# Fitting an antibody to a mixed polar and hydrophobic surface on a T9SS sorting domain

An acidic side chain is costly to take out of water unless it finds a partner, whereas a hydrophobic one gains from being covered. This site on the T9SS type A sorting domain-containing protein of *Taibaiella lutea* posed both problems at once, with carboxylates and greasy side chains interspersed along its strands.

Target sequence: MPPNTEMFRYYSLVAEADVTCQVYDIAGRMVHNETFKASKGGNGMLMDFSSFKNDYYILKLTGKGIEDSYKFKKNNSTNNR

Starting antibody Fv: VH: QVQLQQPGSELVRPGASVKLSCKASGYSLALFMTHWVKQRPGQGLEWIGNIFTEKGNINYNEKFKRKATLTVDTSSNTAYMELSSLTSEDSAVYFCTVMVLQYWGQGTSVTVSS VL: DVVMTQTPLSLPVSLGDQASISCRSSQSVEDDDGSNSLHWYLQKPGQSPKLLIYKVGLRLSGVPDRFSGSGSGTDFTLKISRVEAEDLGVYFCSQSKGNPYTFGGGTKLEIK

Predicted starting complex, target first:
């Protein structure tokens, strides 16, 4: 698999709401916490993890009308962009 | 919630140096690359470079390699860019930006005037 | 360096009109994974740029669905289906495939 440094997740809401993105490492420690305003309808969440240590992580999206979790792995890569 | 705070303006003399600050809140500078971008009046945007604090990974646009020095201070969660040997060509607004140039500071207007 | 060329430089519209902005790159901005690292920003007077569209057509959270992006290779387009007052400002395309990242010269969307 090619190295991954970013993640984009599409989600949809029935009404405008604040959405919180939280990222946890394998030890259960929160390494990122962000809240943003999301529109009714389609939304994209862009997460940059290019500087994360190579490990497994869990990303959670929570808000009115959304409660999703995604497991992902940071591959062994350094992007010099 | 992710916020980058920059001073609004700096007035400096030709030949001097200036160190611009970019204080991050809502996230840890230690986990994300910080980028710097220049915008002169009536001109487009120019990417200066980026820095990741772990391992000192710093990438410069070749055009700015001898003009700008990027550093970070993780204890204060603040990124810095020092501009040296200032000339009128360096008069511009300078932005810091993070997370794939998604979040931007409001910019520091640098004026080089004798 | 990858040169990004935007047209038009100025785009006067009436509210409710469709707007279309072109961005051409001097070379391919296709990354190793097949996606195109071409992005769109809006900058309003006195403000910093705001990322609207990531990798050609992916709208960021909070960006209304009247914004859409398309294109491939070296030719890309941003469309606004029904321009609202909040959409006015300068639009930039950018590429992040390689060092240095580069931006288009901008397209000013303004009222007739």
């Amino acid at each position: 698999m090619p190295p991954n440094t970013e993640m984009f997740r599409y989600y949809s809401l029935v009404a405008e709401a604040d959405v919180t993105c939280q990222v946890y490492d394998i030890a259960g420690r929160m390494v990122h916490n962000e809240t943003f305003k999301a529109s009714k309808g389609g939304n994209g969440m862009l997460m940059d993890f290019s500087s994360f240590k190579n490990d497994y992580y869990i990303l959670k999206l929570t808000g009115k009308g959304i409660e999703d979790s995604y497991k992902f792995k940071k591959n062994n890569s350094t992007n010099n962009r | 919630q992710v916020q980058l705070q920059q001073p609004g303006s700096e007035l400096v003399r030709p030949g001097a140096s200036v160190k611009l600050s970019c204080k991050a809140s809502g996230y840890s500078l230690a986990l994300f690359m910080t980028h710097w971008v220049k915008q002169r009046p009536g001109q487009g945007l120019e990417w200066i470079g980026n820095i990741f604090t772990e391992k000192g990974n710093i990438n410069y646009n070749e055009k700015f390699k001898r003009k700008a020095t990027l550093t970070v201070d993780t204890s204060s969660n603040t990124a810095y860019m020092e501009l040296s040997s200032l000339t009128s060509e360096d008069s511009a607004v300078y932005f810091c930006t993070v997370m794939v140039l998604q979040y931007w500071g409001q910019g520091t207007s640098v004026t080089v005037s004798s | 360096d990858v040169v990004m060329t935007q047209t038009p430089l100025s785009l006067p519209v009436s509210l409710g009109d469709q707007a279309s902005i072109s961005c051409r790159s001097s070379q391919s901005v296709e990354d190793d994974d097949g996606s195109n690292s071409l992005h769109w920003y809006l900058q309003k007077p006195g403000q910093s740029p705001k990322l609207l569209i990531y990798k050609v057509g992916l709208r960021l959270s909070g960006v209304p669905d009247r914004f859409s992006g398309s294109g491939s290779g070296t030719d890309f387009t941003l469309k606004i289906s029904r321009v609202e007052a909040e959409d006015l400002g300068v639009y930039f395309c950018s590429q992040s495939k390689g060092n240095p990242y580069t931006f288009g010269g901008g397209t000013k969307l303004e009222i007739k």

Nothing was measured in a lab: the structures and the effect of each mutant were all computed predictions. Numbering is sequential along each chain, rather than by an antibody scheme. Antibody residues are marked VH or VL, and unmarked residues belong to the target.

At the start, VH Phe32 lay against His32, Met47, Asp48 and Phe52, while VL Tyr54 covered Glu6, Phe8 and Leu46. Each mutant was made from the running best and compared with it.

## 1. VH M99R/Q102A

Predicted affinity was much lower with VH M99R/Q102A. In CDR-H3, VH Met99 had rested on His32, and VH Gln102 had lain against Leu46 and hydrogen-bonded to its backbone. Alanine cannot make that side-chain bond, but the mutant could not be placed reliably, leaving the cause uncertain.

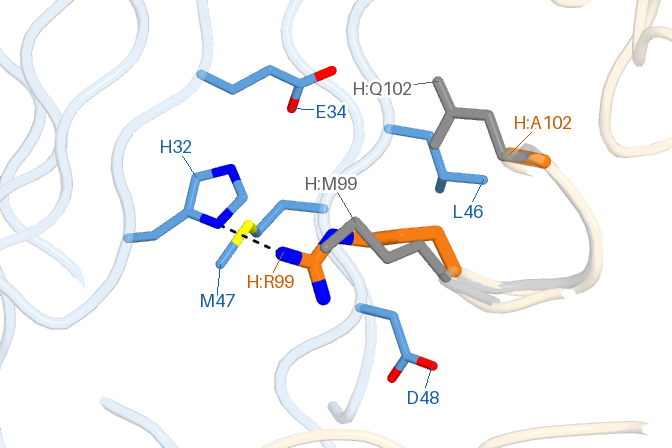
VH M99R/Q102A near His32, Glu34 and Leu46, with old side chains in gray, new ones in orange and target residues in blue. In every panel, a dashed line is a polar contact in that particular model; only those that persist from model to model count as bonds in the text.

## 2. VH M33R / VL K97I

VH M33R / VL K97I ranked higher and became the running best. In CDR-H1, VH Met33 had grazed Ser51 and Arg81, and arginine added equally faint contacts with Ser50 and Asn79. In CDR-L3, VL Lys97 had brushed Arg81, while isoleucine made no lasting contact. Removing a positive charge near Arg81 may have helped, though such light contacts explain little.

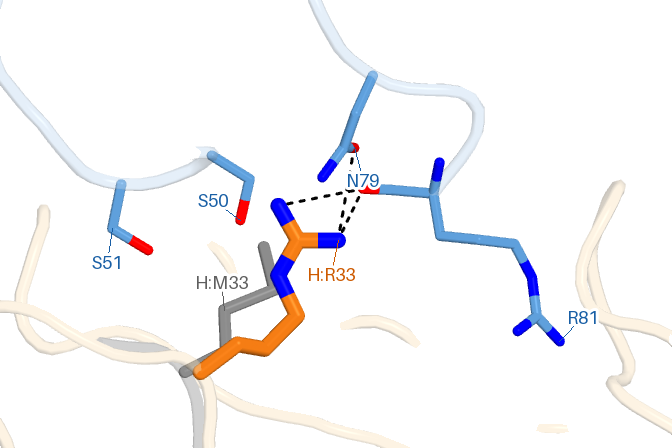
VH M33R beside Ser50, Ser51, Asn79 and Arg81.

## 3. VH R33L / VL Y101T

By the model, VH R33L / VL Y101T was far less likely to bind. VH Arg33 had only skimmed the target, but VL Tyr101 in CDR-L3 had packed against Arg81. Threonine may be too small to replace that ring, although there was no dependable structure to check.

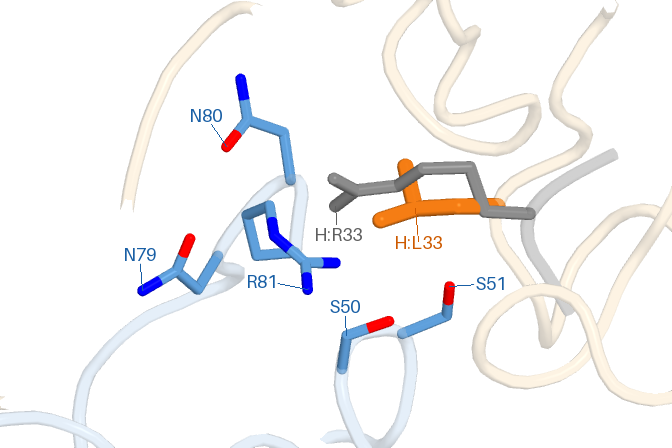
VH R33L with Ser50, Ser51 and Asn79 through Arg81.

## 4. VH V100K / VL V29L

Predicted affinity was much higher with VH V100K / VL V29L, and both mutations were carried forward. VH Val100 in CDR-H3 had touched Glu6, Leu46 and Asp48. Lysine kept those contacts and added a salt bridge to Glu6 and a hydrogen bond to Thr5. Its hydrocarbon stem and charged tip plausibly suit a leucine flanked by acids.

Neither residue at VL position 29 made steady contact. Elsewhere, VL Lys55 gained a salt bridge to Glu6 and VH Gln1 a backbone hydrogen bond with Thr35, while VL Tyr54 left Phe8.

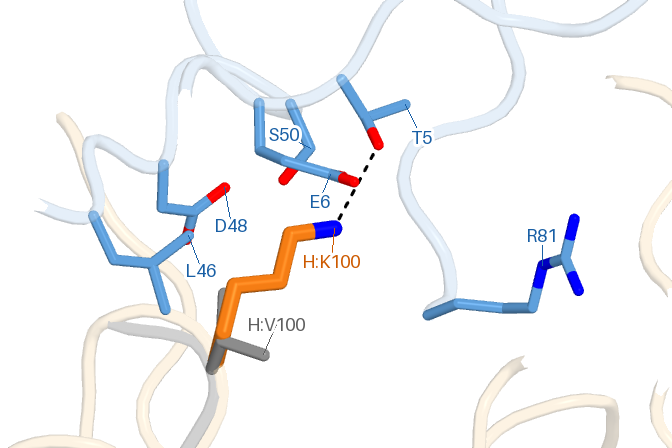
VH V100K among Thr5, Glu6, Leu46 and Asp48.

## 5. VH L31V/K55Y

VH L31V/K55Y was predicted to be neutral and was not kept. In CDR-H1, valine settled against Phe52, which VH Leu31 had only grazed, while VH Lys100 lost its packing on Glu6. VH position 55 in CDR-H2 had no steady partner before or after.

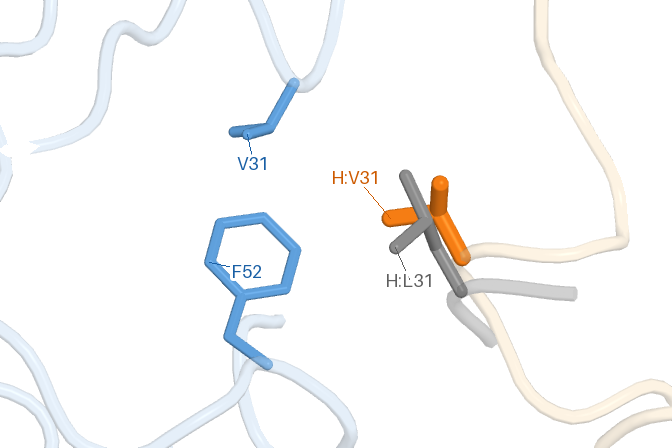
VH L31V next to the target's Val31 and Phe52.

## 6. VH M99N/Q102R

VH M99N/Q102R ranked far lower. The local contacts looked attractive: VH Asn99 hydrogen-bonded to the backbone of Leu46 and Asp48, and VH Arg102 kept the Leu46 backbone bond while forming a salt bridge with Glu34. However, glutamine's packing on Leu46 disappeared, as did the contacts of VH Gln1 with Thr35 and VH Val2 with Glu34. The new polar bonds apparently did not repay those losses.

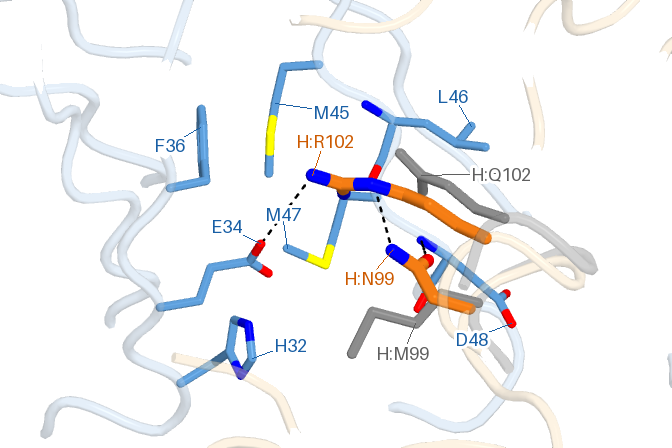
VH M99N/Q102R with Glu34, Leu46 and Asp48.

## 7. VH N50Q / VL I97E

Predicted affinity was about the same for VH N50Q / VL I97E, so the running best stood. Hydrogen bonds were lost from VH Asn50 in CDR-H2 to the Asn80 backbone, and from the VL Ile97 backbone to Arg81. New bonds from VH Arg33 to Ser50 and Ser51 may have compensated.

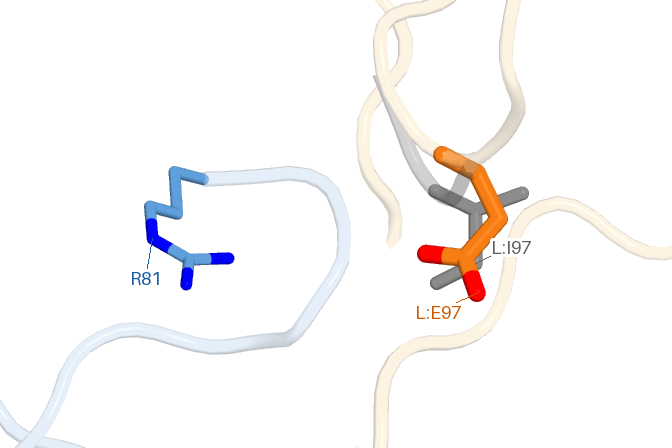
VL I97E beside Arg81.

## 8. VH N59H/Q102D

VH N59H/Q102D was predicted to be strongly deleterious. VH Asn59 in CDR-H2 had rested on Asn80, and VH Gln102 had bonded to the Leu46 backbone. Aspartate is shorter than glutamine and lacks its amide donor, a possible explanation that stayed speculative without a reliable complex.

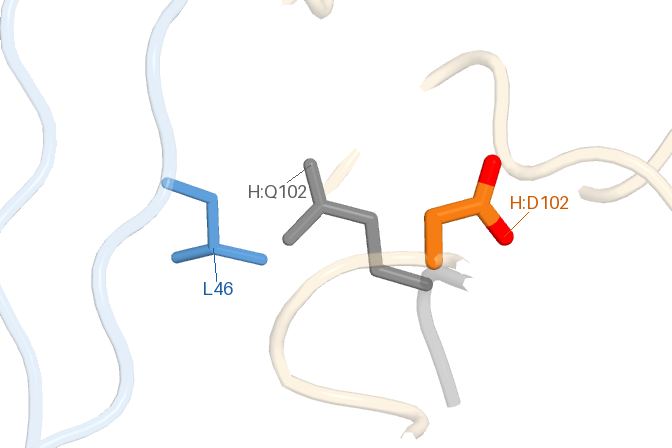
VH Q102D near Leu46, with the mutant overlaid on the earlier design's pose.

## 9. VH K100S / VL D31Q

With VH K100S / VL D31Q, predicted affinity was much lower. Serine gave up lysine's packing and its bonds to Thr5 and Glu6, making only a backbone hydrogen bond to Asp48. In CDR-L1, the salt bridge from VL Asp31 to Arg81 became a faint touch. The antibody also shifted, perhaps because two charged anchors had gone together.

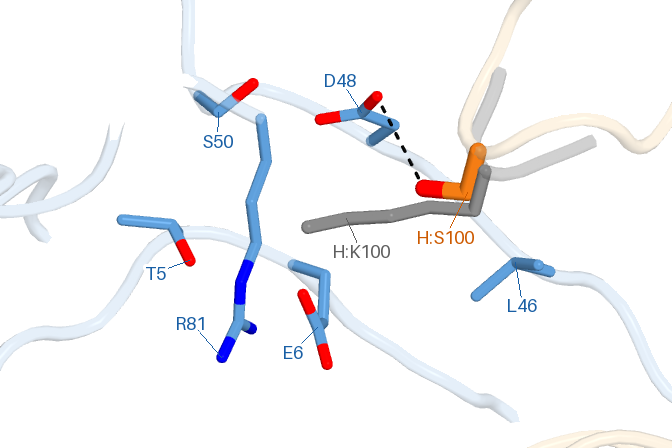
VH K100S with Thr5, Glu6, Leu46 and Asp48.

## 10. VH Y27D / VL Y54I

VH Y27D / VL Y54I ranked much lower. The framework residue VL Tyr54 had covered Glu6 and Leu46, whereas isoleucine touched Phe8 and Leu46. VH position 27 in CDR-H1 stayed marginal, but VH Phe32 lost Met47 and Asp48 to VH Met99, and VH Val2 left Glu34. Either mutation could have driven this rearrangement.

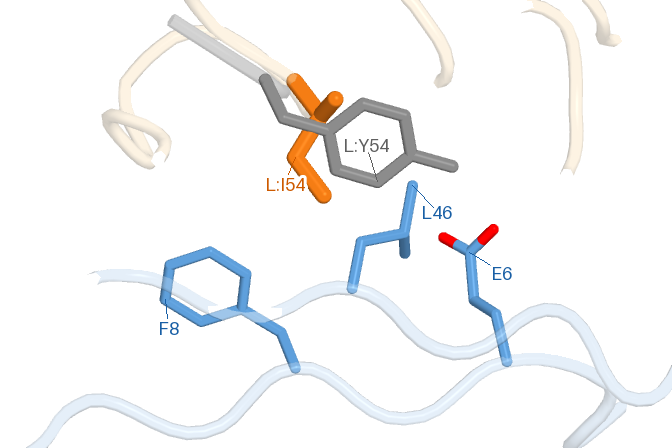
VL Y54I beside Glu6, Phe8 and Leu46.

## 11. VH R33Y/F52N

VH R33Y/F52N ranked about level with the running best and was set aside. Tyrosine kept arginine's contact with Asn80 and also covered Ser50 and Ser51. In CDR-H2, asparagine scarcely reached Ser51, where VH Phe52 had packed. One ring may have stood in for the other.

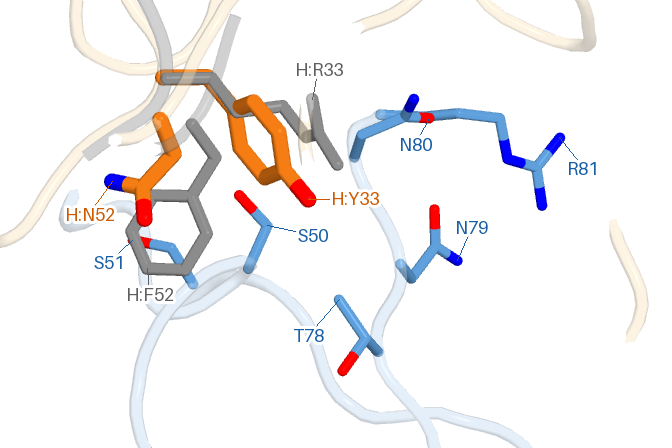
VH R33Y/F52N near Ser50, Ser51 and Asn80.

## 12. VH Q102E / VL N36T

The model judged VH Q102E / VL N36T far less likely to bind. VL position 36 in CDR-L1 made no steady contact in either form, while VH Glu102 lost the Leu46 backbone bond and most of the packing. Glutamate has nearly glutamine's shape, so the likely faults were its missing donor and a negative charge on an acidic surface.

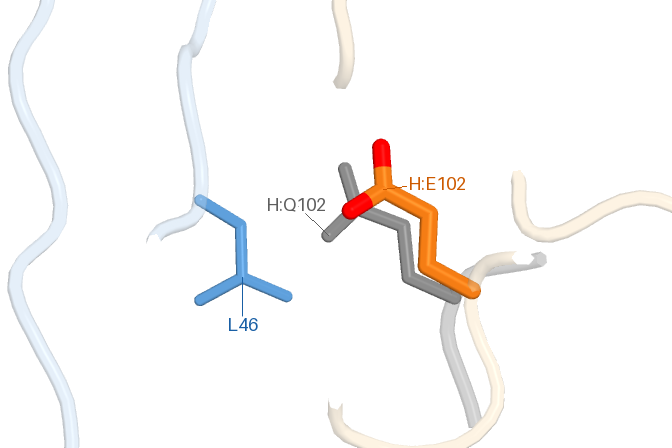
VH Q102E next to Leu46.

## 13. VL D33E/L60F

VL D33E/L60F was strongly deleterious in the prediction. In CDR-L1, glutamate only brushed Pro2, against which VL Asp33 had packed. In CDR-L2, VL position 60 remained peripheral, near Gly44. Indirect losses may have mattered more: the VL Asp31 salt bridge to Arg81 and the VH Gln1 bond to Thr35.

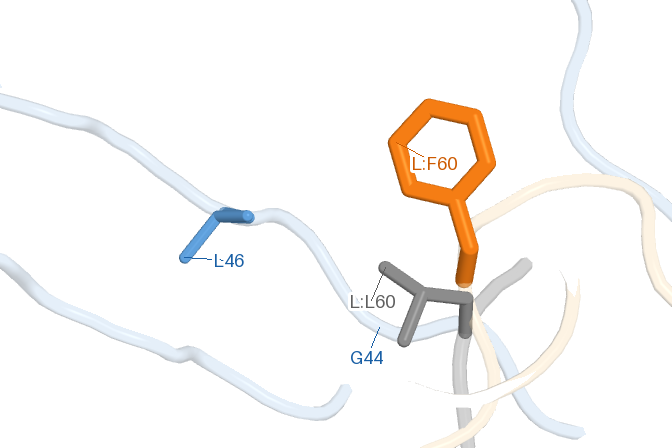
VL L60F near Gly44 and Leu46.

## 14. VH G26L/L31D

Predicted affinity was lower for VH G26L/L31D. Both CDR-H1 positions kept their glancing contacts, while VH Phe32 lost Asp48 and CDR-H3 gained some packing. A carboxylate may sit less comfortably than leucine or valine near the target's Val31 and Phe52, or replacing glycine may have strained the loop.

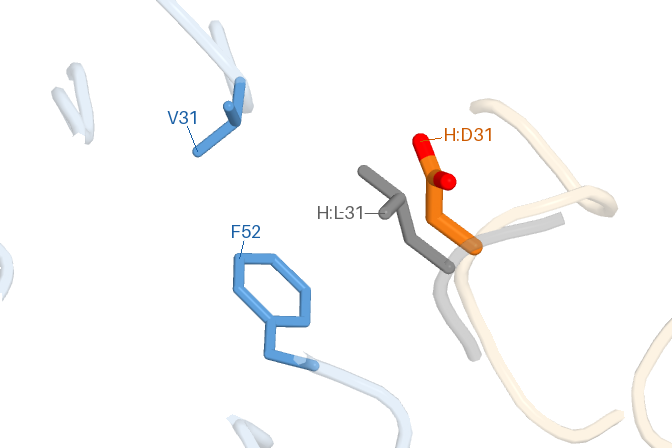
VH L31D beside the target's Val31 and Phe52.

## 15. VL D33Y/Y54M

VL D33Y/Y54M ranked far below the running best. VL Tyr33 spread over Met1, Pro2 and Pro3 and bonded to the Met1 backbone. VL Met54, like isoleucine earlier, traded Glu6 for Phe8. The VH Gln102 bond to Leu46 and the VL Asp31 bridge to Arg81 both broke, which probably outweighed the added contacts.

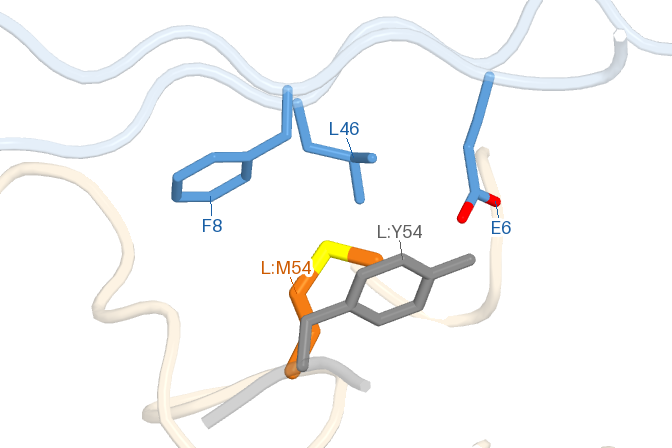
VL Y54M with Glu6, Phe8 and Leu46.

## 16. VH Y103D / VL S61Y

Binding was much less likely for VH Y103D / VL S61Y, by the model. VH Tyr103 in CDR-H3 had hydrogen-bonded to Glu34, and VL Ser61 in CDR-L2 to Asn43 and, backbone to backbone, Gly44. Aspartate could repel Glu34 and tyrosine could crowd that close pairing, but no trustworthy structure emerged to show either.

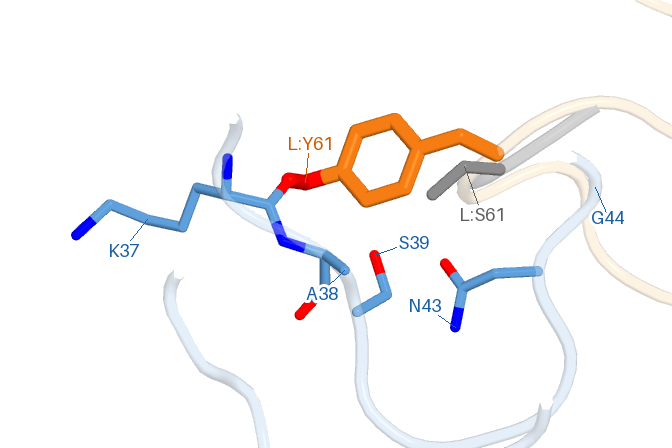
VL S61Y near Lys37, Ala38, Ser39, Asn43 and Gly44.

## 17. VH F52N/K100V

VH F52N/K100V ranked lower. VH Asn52 kept contact with Ser51 and added a hydrogen bond. Valine still packed on Glu6, Leu46 and Asp48, but the Thr5 bond and both salt bridges to Glu6 vanished. Since VH F52N had been tolerated in mutant 11, albeit with another partner, losing lysine was the likelier cause.

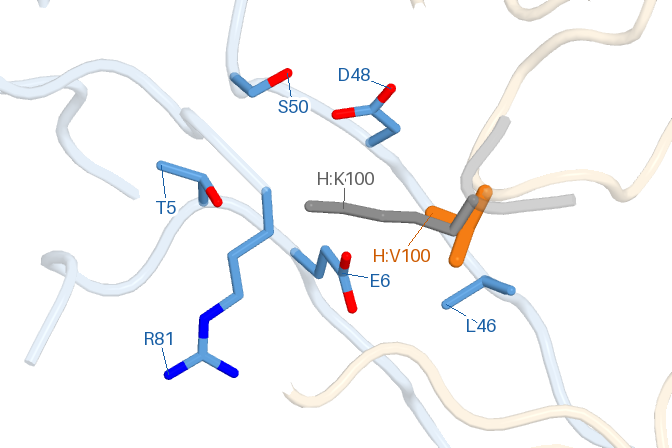
VH K100V among Thr5, Glu6, Leu46 and Asp48.

## What this target wants from a binder

The best design was mutant 4, carrying VH M33R/V100K and VL V29L/K97I. It ranked far higher than the start, and its interface was predicted with confidence.

Final sequences: VH: QVQLQQPGSELVRPGASVKLSCKASGYSLALFRTHWVKQRPGQGLEWIGNIFTEKGNINYNEKFKRKATLTVDTSSNTAYMELSSLTSEDSAVYFCTVMKLQYWGQGTSVTVSS VL: DVVMTQTPLSLPVSLGDQASISCRSSQSLEDDDGSNSLHWYLQKPGQSPKLLIYKVGLRLSGVPDRFSGSGSGTDFTLKISRVEAEDLGVYFCSQSIGNPYTFGGGTKLEIK

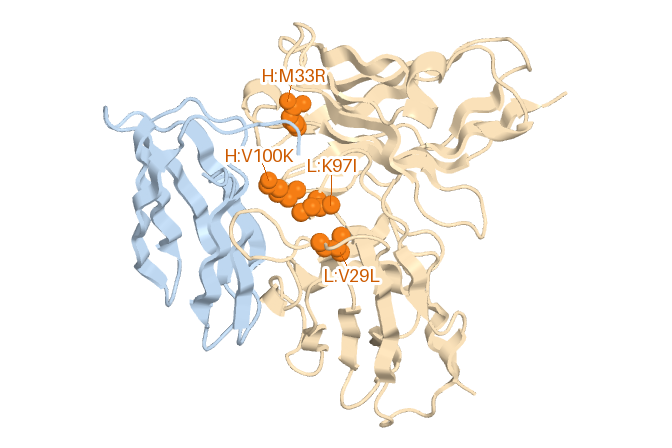
The final complex, with the target in pale blue, the antibody in pale orange and side chains changed from the start as orange spheres.

Because mutations came in pairs, preferences at single positions remain inferences. The predictions favored a long, positive side chain at VH position 100, able to cover Leu46 and join VL Lys55 in pairing with Glu6. At VH position 102 they favored glutamine, a neutral amide that both packed on Leu46 and bonded to its backbone. Every mutant replacing it ranked far lower.

Around that center, the favored design used aromatic rings: VH Phe32 over Met47 and Phe52, VL Tyr54 over Glu6 and Leu46, and VH Tyr103 bonded to Glu34. Acidic VL Asp31 and aromatic VL Tyr101 held Arg81, and small VL Ser61 fitted against Asn43 and Gly44. VH positions 50, 52 and 55 appeared more forgiving.

The predictions argued against acids at VH positions 102 and 103, aliphatic replacements for VL Tyr54, and new contacts gained at the expense of the existing anchors on Glu6, Leu46 and Arg81.